A binder for thiamine biosynthesis protein ThiS from Rothia had to cover a chemically mixed surface, where aliphatic side chains on the strands lay beside charged groups and polar loops. Burying the former is generally favorable, while taking water away from the latter costs energy unless new partners replace it. No experiment stands behind the structures or binding outcomes described here; all were computed.

The target sequence was: MIITYNGEPLTTNAPTVFDLVMDQFGTENGVAVALNRSIVPRSTWLDVPLHEGDRVDALTAVQGG

The starting minibinder, of 82 residues, was: SEKEKEAREAYKDFLFLVRIVLGMPEGADTSGITPESLKAAAERKKAEVAEKDPGSQEGLDARDFYQIIIDRLDDIIRKARQ

Computed backbone of the complex, before any changes:
């Protein structure tokens, strides 16, 4: 599927927000996520599916490293 | 340059996430919003969620979300002062 990830198109097979975070960061720690402009609490990531055309914004507290 | 492009995109994505913190709609005027004012707002939101839902996993997750925003904004403020 193709989603908008941090303002850019991304092709991904991640079925949930958790899978996307692991694909992009390799960790669930220190990551903040919004889906379609709504906060996605970390405890819910495994239960939040991704769909074609979803808008995901994710960031980490530490740039670089 | 590639580094300048990366910085602009990261800042734009960060402003998008902080608009969620402030509860602003897409397209709202953000011209008066600074990294410092966003940090102050994120600190207020963190305190609100800590008071509203203390000890729950959802409350801890919400606190962590805002702390990540605060830490990222501190990094931006620090780099802007260099």
């Amino acid at each position: 599927m193709i989603i908008t990830y941090n303002g850019e198109p991304l092709t991904t097979n991640a079925p949930t927000v958790f899978d996307l975070v692991m694909d992009q960061f390799g960790t669930e720690n220190g990551v903040a996520v919004a889906l379609n402009r709504s906060i996605v609490p970390r405890s819910t990531w495994l239960d939040v599916p991704l769909h074609e055309g979803d808008r995901v914004d994710a960031l980490t507290a530490v740039q670089g490293g | 340059s590639e580094k300048e492009k990366e910085a602009r995109e990261a800042y734009k994505d960060f402003l998008f996430l902080v608009r969620i913190v402030l509860g602003m709609p897409e397209g709202a005027d953000t011209s008066g919003i600074t990294p410092e004012s966003l940090k102050a707002a994120a600190e207020r939101k963190k305190a609100e969620v800590a008071e509203k839902d203390p000890g729950s996993q959802e409350g801890l997750d919400a606190r962590d979300f805002y702390q990540i925003i605060i830490d990222r904004l501190d990094d931006i403020i620090r780099k802007a002062r260099q």

From the binder's first helix, Phe16, Leu17 and Ile20 reached target Asp57, Leu59, Ala34 and Arg37. Its third helix ran from Asp61, beside target Pro41, Arg42 and Ser43, to Arg72, beside target Leu59, Ala61 and Gln63. Each design was built on and compared with the best so far, called the baseline. Substitutions always refer to the binder.

Predicted affinity after Glu26Arg, Asp61Ala and Asp75Glu stood level with that of the starting baseline, which was retained. In a binder loop, Glu26 had formed salt bridges with target Arg37 and Arg55; arginine instead paired with target Glu8 and hydrogen-bonded to the Gly7 backbone. On the third helix, Ala61 kept target Pro41 but lost the hydrogen bonds to Ser43, while Glu75 only grazed target Gln63. The binder shifted, and gains may have offset losses.

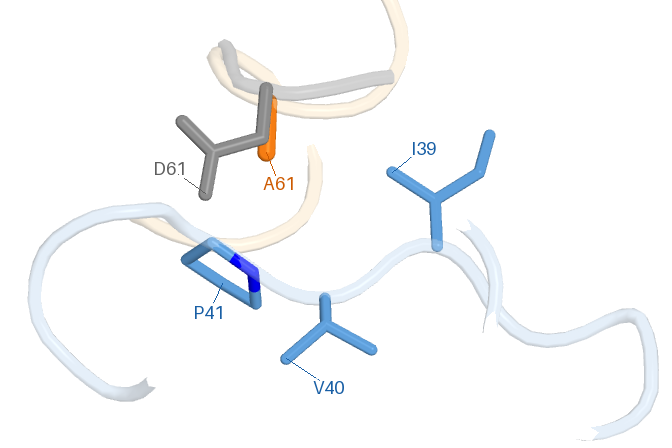
Asp61Ala near target Ile39, Val40 and Pro41, with the old binder laid onto the new pose, the old side chain gray, the new one orange and target residues blue. Here and below, any dashes link polar atoms that lie close in one sampled model; the description keeps to bonds found in a majority of the models.

With Phe16Thr in place, modelled binding was stronger than for the baseline. On the first helix, phenylalanine had rested against target Asp57, whereas threonine touched both Asp57 and Leu59. Binder Ile20 also reached target Asp57, and binder Asp61 gained a hydrogen bond to the target's Arg42 backbone. A small, partly polar side chain plausibly suited this boundary between charge and hydrocarbon better than an aromatic ring. Thr16 was carried forward.

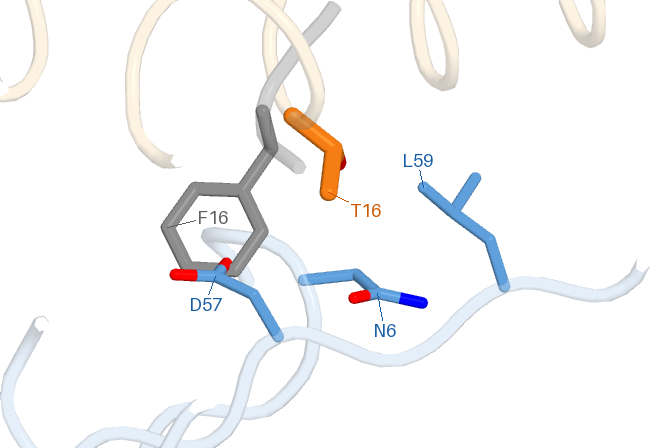
Phe16Thr beside target Asn6, Asp57 and Leu59, with the old binder laid onto the new pose.

Asp61Ser was a predicted loss for binding. Aspartate had accepted hydrogen bonds from the backbone of target Arg42 and Ser43 and from the Ser43 side chain. With serine, the binder adopted a different pose, with residue 61 against target Asn6. A carboxylate suits the exposed backbone amides at the start of a helix, so its removal may have released an anchor.

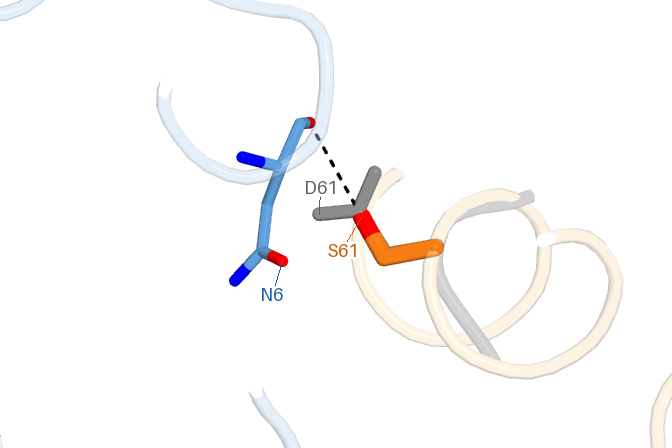
Asp61Ser and target Asn6, with the old binder laid onto the new pose.

Computed affinity after Lys12Asp, Ile68Met and Asp71Ala fell far below the baseline's, and the binder could not be placed reliably. Lys12, on the first helix, had formed a salt bridge with target Glu8, which aspartate would tend to repel. On the third helix, Ile68 had nestled among target Gly30, Val31, Ala32, Thr60 and Ala61, while Asp71 only brushed Ala61. Either the charge reversal or the altered packing could have mattered, but their effects were not separated.

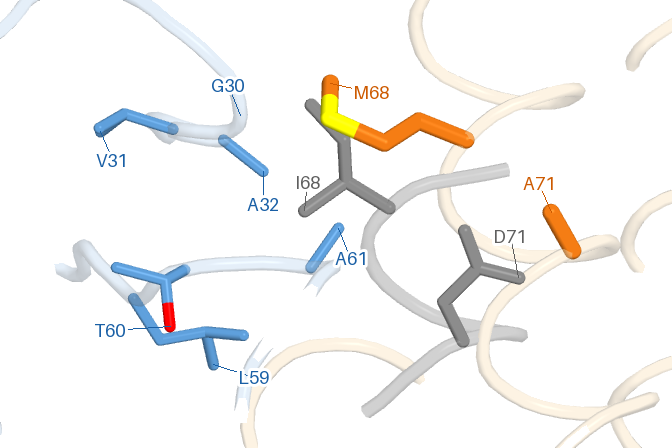
Ile68Met and Asp71Ala with target Gly30 to Ala32 and Leu59 to Ala61.

With Asp13Trp in place, predicted binding was weaker than for the baseline. The first-helix aspartate had scarcely reached target Leu59 and Gln63. Tryptophan lay against Leu59, but binder Arg72 lost its contact with target Ala61. The bulky ring may have disturbed neighboring packing by more than its own contact was worth.

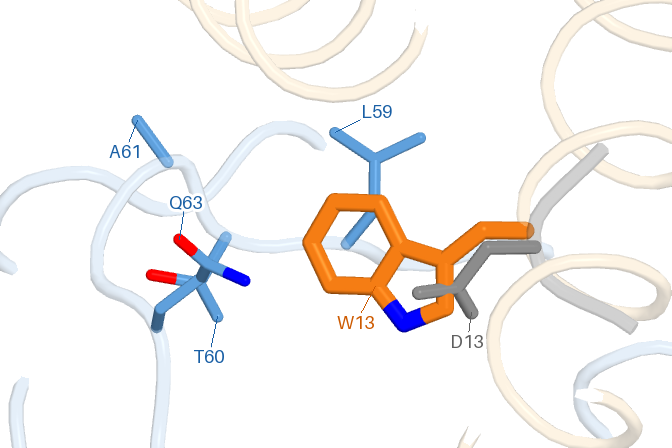
Asp13Trp near target Leu59, Thr60, Ala61 and Gln63.

Glu26Trp with Gln57Leu was a loss for modelled binding. Tryptophan lay against target Gly7 and Arg55, replacing the glutamate's salt bridge to Arg55. Binder position 57, on the third helix, made only glancing contact with target Ser43 before and after. The missing charge pair was a plausible cause, although its earlier removal had been tolerated when arginine found another partner.

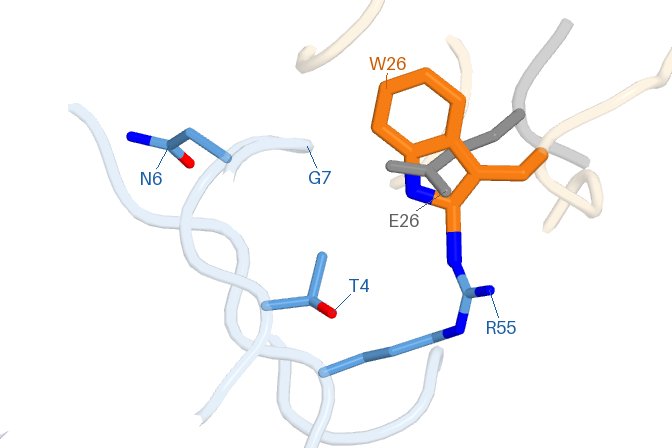
Glu26Trp beside target Thr4, Asn6, Gly7 and Arg55.

Predicted affinity after Phe65Ala and Ile69Val stood above that of the baseline. Both shortened side chains on the third helix. Ala65 kept the phenylalanine's contacts with target Ala32 and Ile39 but gave up Val33, and binder position 69 remained at the fringe of target Ala32. Binder Glu58 now met target Thr44, though Asp61 lost its bond to the target's Arg42 backbone. Less bulk may have let the helix settle more comfortably. Neither substitution could be credited alone, and both were kept.

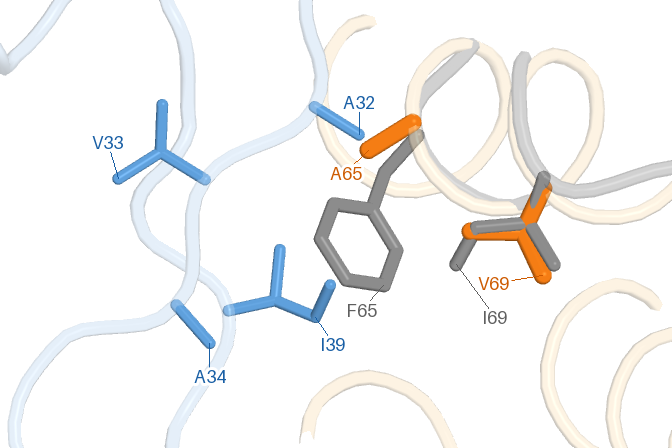
Phe65Ala and Ile69Val facing target Ala32, Val33, Ala34 and Ile39.

With Asp61Asn in place, computed binding was weaker than for the new baseline. Asparagine still touched target Pro41 and Arg42 and bonded to the Ser43 side chain, but the hydrogen bond to the Ser43 backbone disappeared. Because the two side chains are nearly the same size, this pointed to the aspartate's charge and paired acceptor oxygens as the useful features.

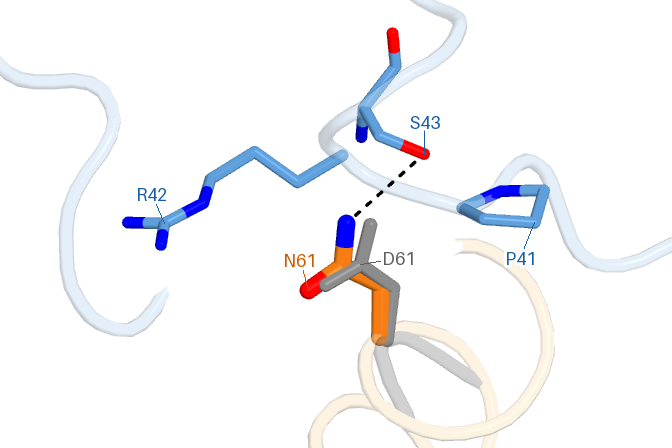
Asp61Asn at target Pro41, Arg42 and Ser43.

Together, Thr16Tyr, Gln57Thr and Ile68Thr were a large predicted loss, leaving no trustworthy bound arrangement. Tyrosine returned a ring to the position facing target Asp57 and Leu59, where threonine had outperformed phenylalanine. Thr68 put a hydroxyl where isoleucine had covered the largely nonpolar patch around target Ala32. Either could have been costly, whereas binder Gln57 had had little contact to lose.

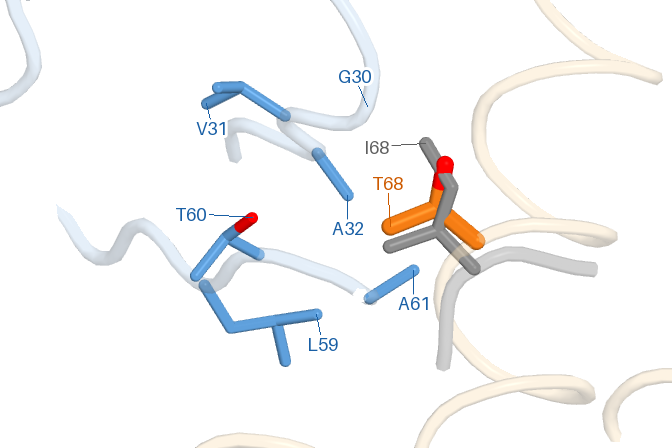
Ile68Thr with target Gly30 to Ala32 and Leu59 to Ala61.

Modelled affinity after Arg19Met, Ile68Leu and Arg72Ala stood far below the baseline's, again without a dependable pose. Methionine could not reproduce the salt bridge from first-helix Arg19 to target Asp57. Alanine removed the Arg72 side chain, which had bonded to the target's Thr60 backbone and touched Ala61, and leucine moved the branch point at binder position 68. With all these disturbed at once, no single cause could be assigned.

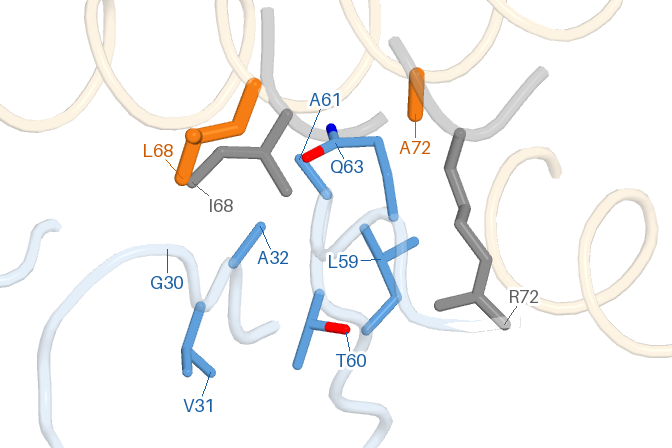
Ile68Leu and Arg72Ala with target Gly30 to Ala32, Leu59 to Ala61 and Gln63.

With Ile20Leu in place, predicted binding was about the same as for the baseline. Leucine preserved this first-helix position's contacts with target Asp57 and Leu59 and added Val33 and Ala34, while binder Asp61 gained a salt bridge to target Arg42. The extra contacts brought no evident benefit, and Ile20 stayed.

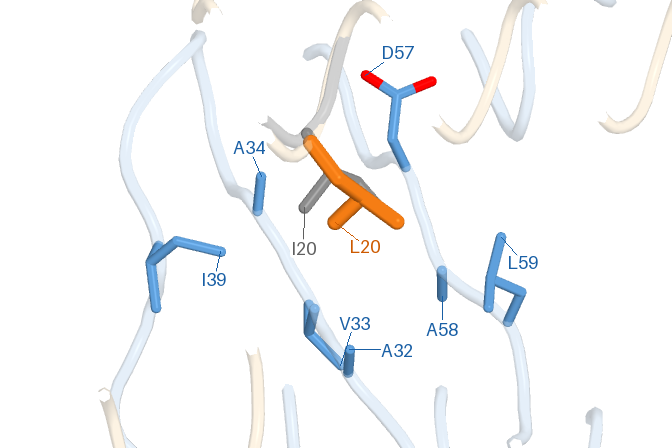
Ile20Leu among target Val33, Ala34, Ile39, Asp57 and Leu59.

Ala62Ile was a gain for computed binding. From the third helix, alanine had hardly reached target Ile39, whereas isoleucine packed against both Ile39 and Pro41. Binder Ile20 also met target Ile39, and Asp61 recovered its bond to the target's Arg42 backbone. The larger aliphatic group probably filled unused space over a nonpolar surface, and it joined the baseline.

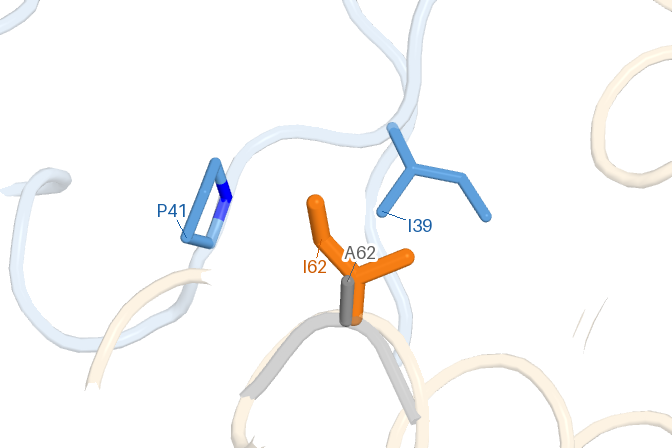
Ala62Ile beside target Ile39 and Pro41.

Predicted affinity after Ile68Val stood level with that of the baseline. Valine lost touch with target Val31 but retained Gly30, Ala32, Thr60 and Ala61. Like isoleucine, it is nonpolar and branches next to the backbone, which apparently sufficed for this patch. Ile68 was retained.

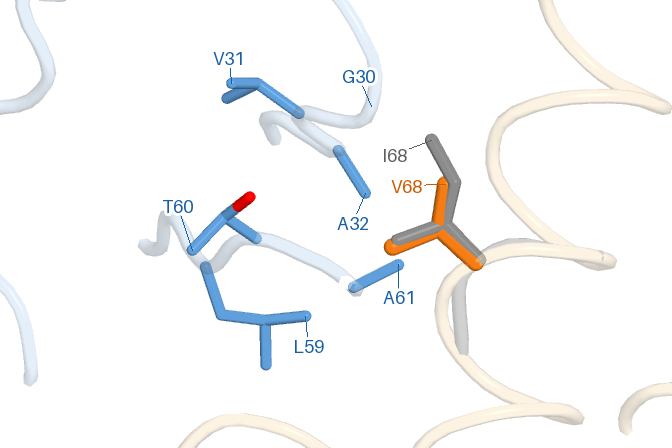
Ile68Val with target Gly30 to Ala32 and Leu59 to Ala61.

With Arg19Leu in place, modelled binding was far weaker than for the baseline. Leucine still lay against target Asp57 but could not form the arginine's salt bridge, probably leaving the carboxylate partly covered without a compensating charge. This single substitution also suggested that losing Arg19 had contributed to the result of the earlier design containing Arg19Met.

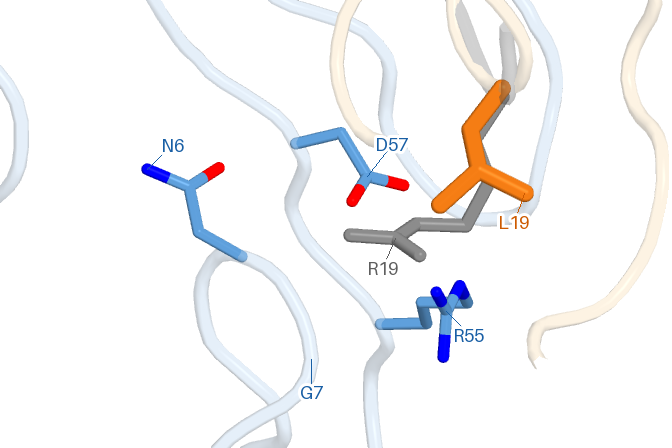
Arg19Leu near target Asn6, Gly7, Arg55 and Asp57.

The combination of Glu9Gln, Leu17Pro and Gly23Ala was a predicted gain, and all three were carried forward. In the first helix, position 9 had no persistent target contact in either form, and proline kept the leucine's contact with target Leu59. In the loop, Ala23 rested on target Arg37, which glycine had only skimmed. Binder Thr16 gained target Asn6, and binder Val69 and Arg72 both reached target Leu59. Proline usually strains a helix, so a small reshaping may have been involved, but no substitution was tested alone.

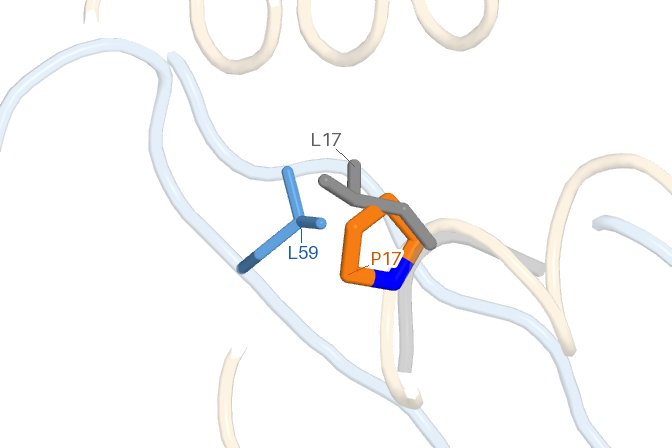
Leu17Pro beside target Leu59.

Computed affinity after Ile20Phe and Ile62Trp dropped far below that of the baseline. Phe20 added target Ala32, Val33 and Ala34 to the isoleucine's contacts, and Trp62 still covered target Ile39 and Pro41, but binder Ala65 lost target Ala32. Two large rings near target Ile39 may have crowded the interface, though the contacts alone did not explain so large a drop.

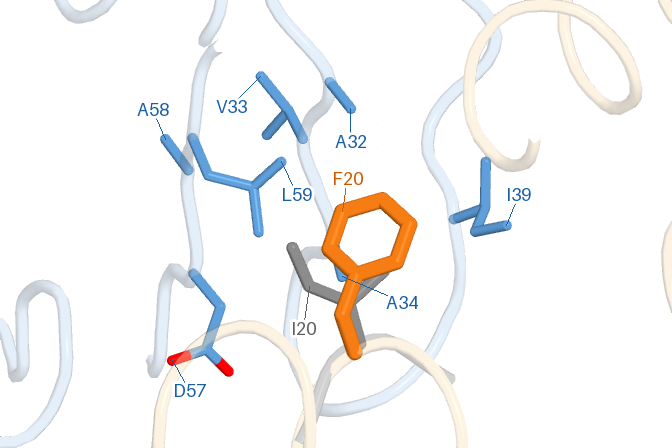
Ile20Phe among target Ala32 to Ala34, Ile39 and Asp57 to Leu59.

With Glu58Asp and Asp61Ile in place, predicted binding was far weaker than for the baseline, and no reliable pose emerged. Glu58 had lain against target Pro41 and Thr44, and aspartate offered less reach. Isoleucine had no side-chain acceptors for target Arg42 and Ser43. That fitted the losses seen with serine and asparagine at binder position 61, although Glu58Asp may have shared the responsibility.

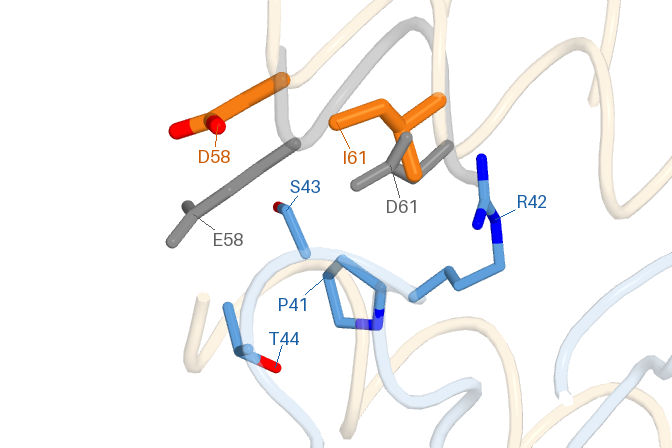
Asp61Ile and Glu58Asp near target Pro41 to Thr44, with the variant laid onto the earlier design's pose.

The best design overall carried Glu9Gln, Phe16Thr, Leu17Pro, Gly23Ala, Ala62Ile, Phe65Ala and Ile69Val. It was predicted to bind far better than the start, with a confidently modelled interface.

Its sequence was: SEKEKEARQAYKDFLTPVRIVLAMPEGADTSGITPESLKAAAERKKAEVAEKDPGSQEGLDIRDAYQIVIDRLDDIIRKARQ

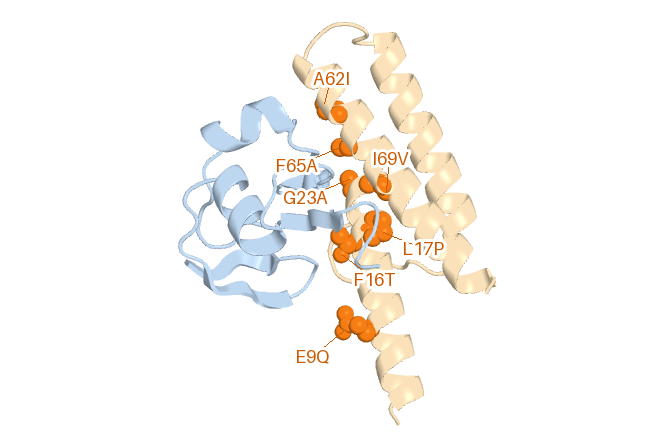
The whole final complex, with the target pale blue, the binder pale orange and side chains that differ from the start as orange spheres.

The predictions favored a binder with two charged anchors: Arg19 paired with target Asp57, and Asp61 accepting hydrogen bonds from target Arg42 and Ser43. Salt bridges from binder Lys12 and Glu26 to target Glu8 and Arg55 accompanied them, though neither was tested alone.

Across the nonpolar surface, the models preferred modest aliphatic side chains: isoleucine or leucine at binder position 20 near target Leu59, isoleucine at 62 over target Ile39 and Pro41, and isoleucine or valine at 68 over target Ala32. Threonine suited position 16, while Pro17, Ala23, Ala65 and Val69 were supported only in combination. The changes to avoid were removing either anchor's charge and adding large aromatic rings, which accompanied weaker predicted binding even when they touched more of the target.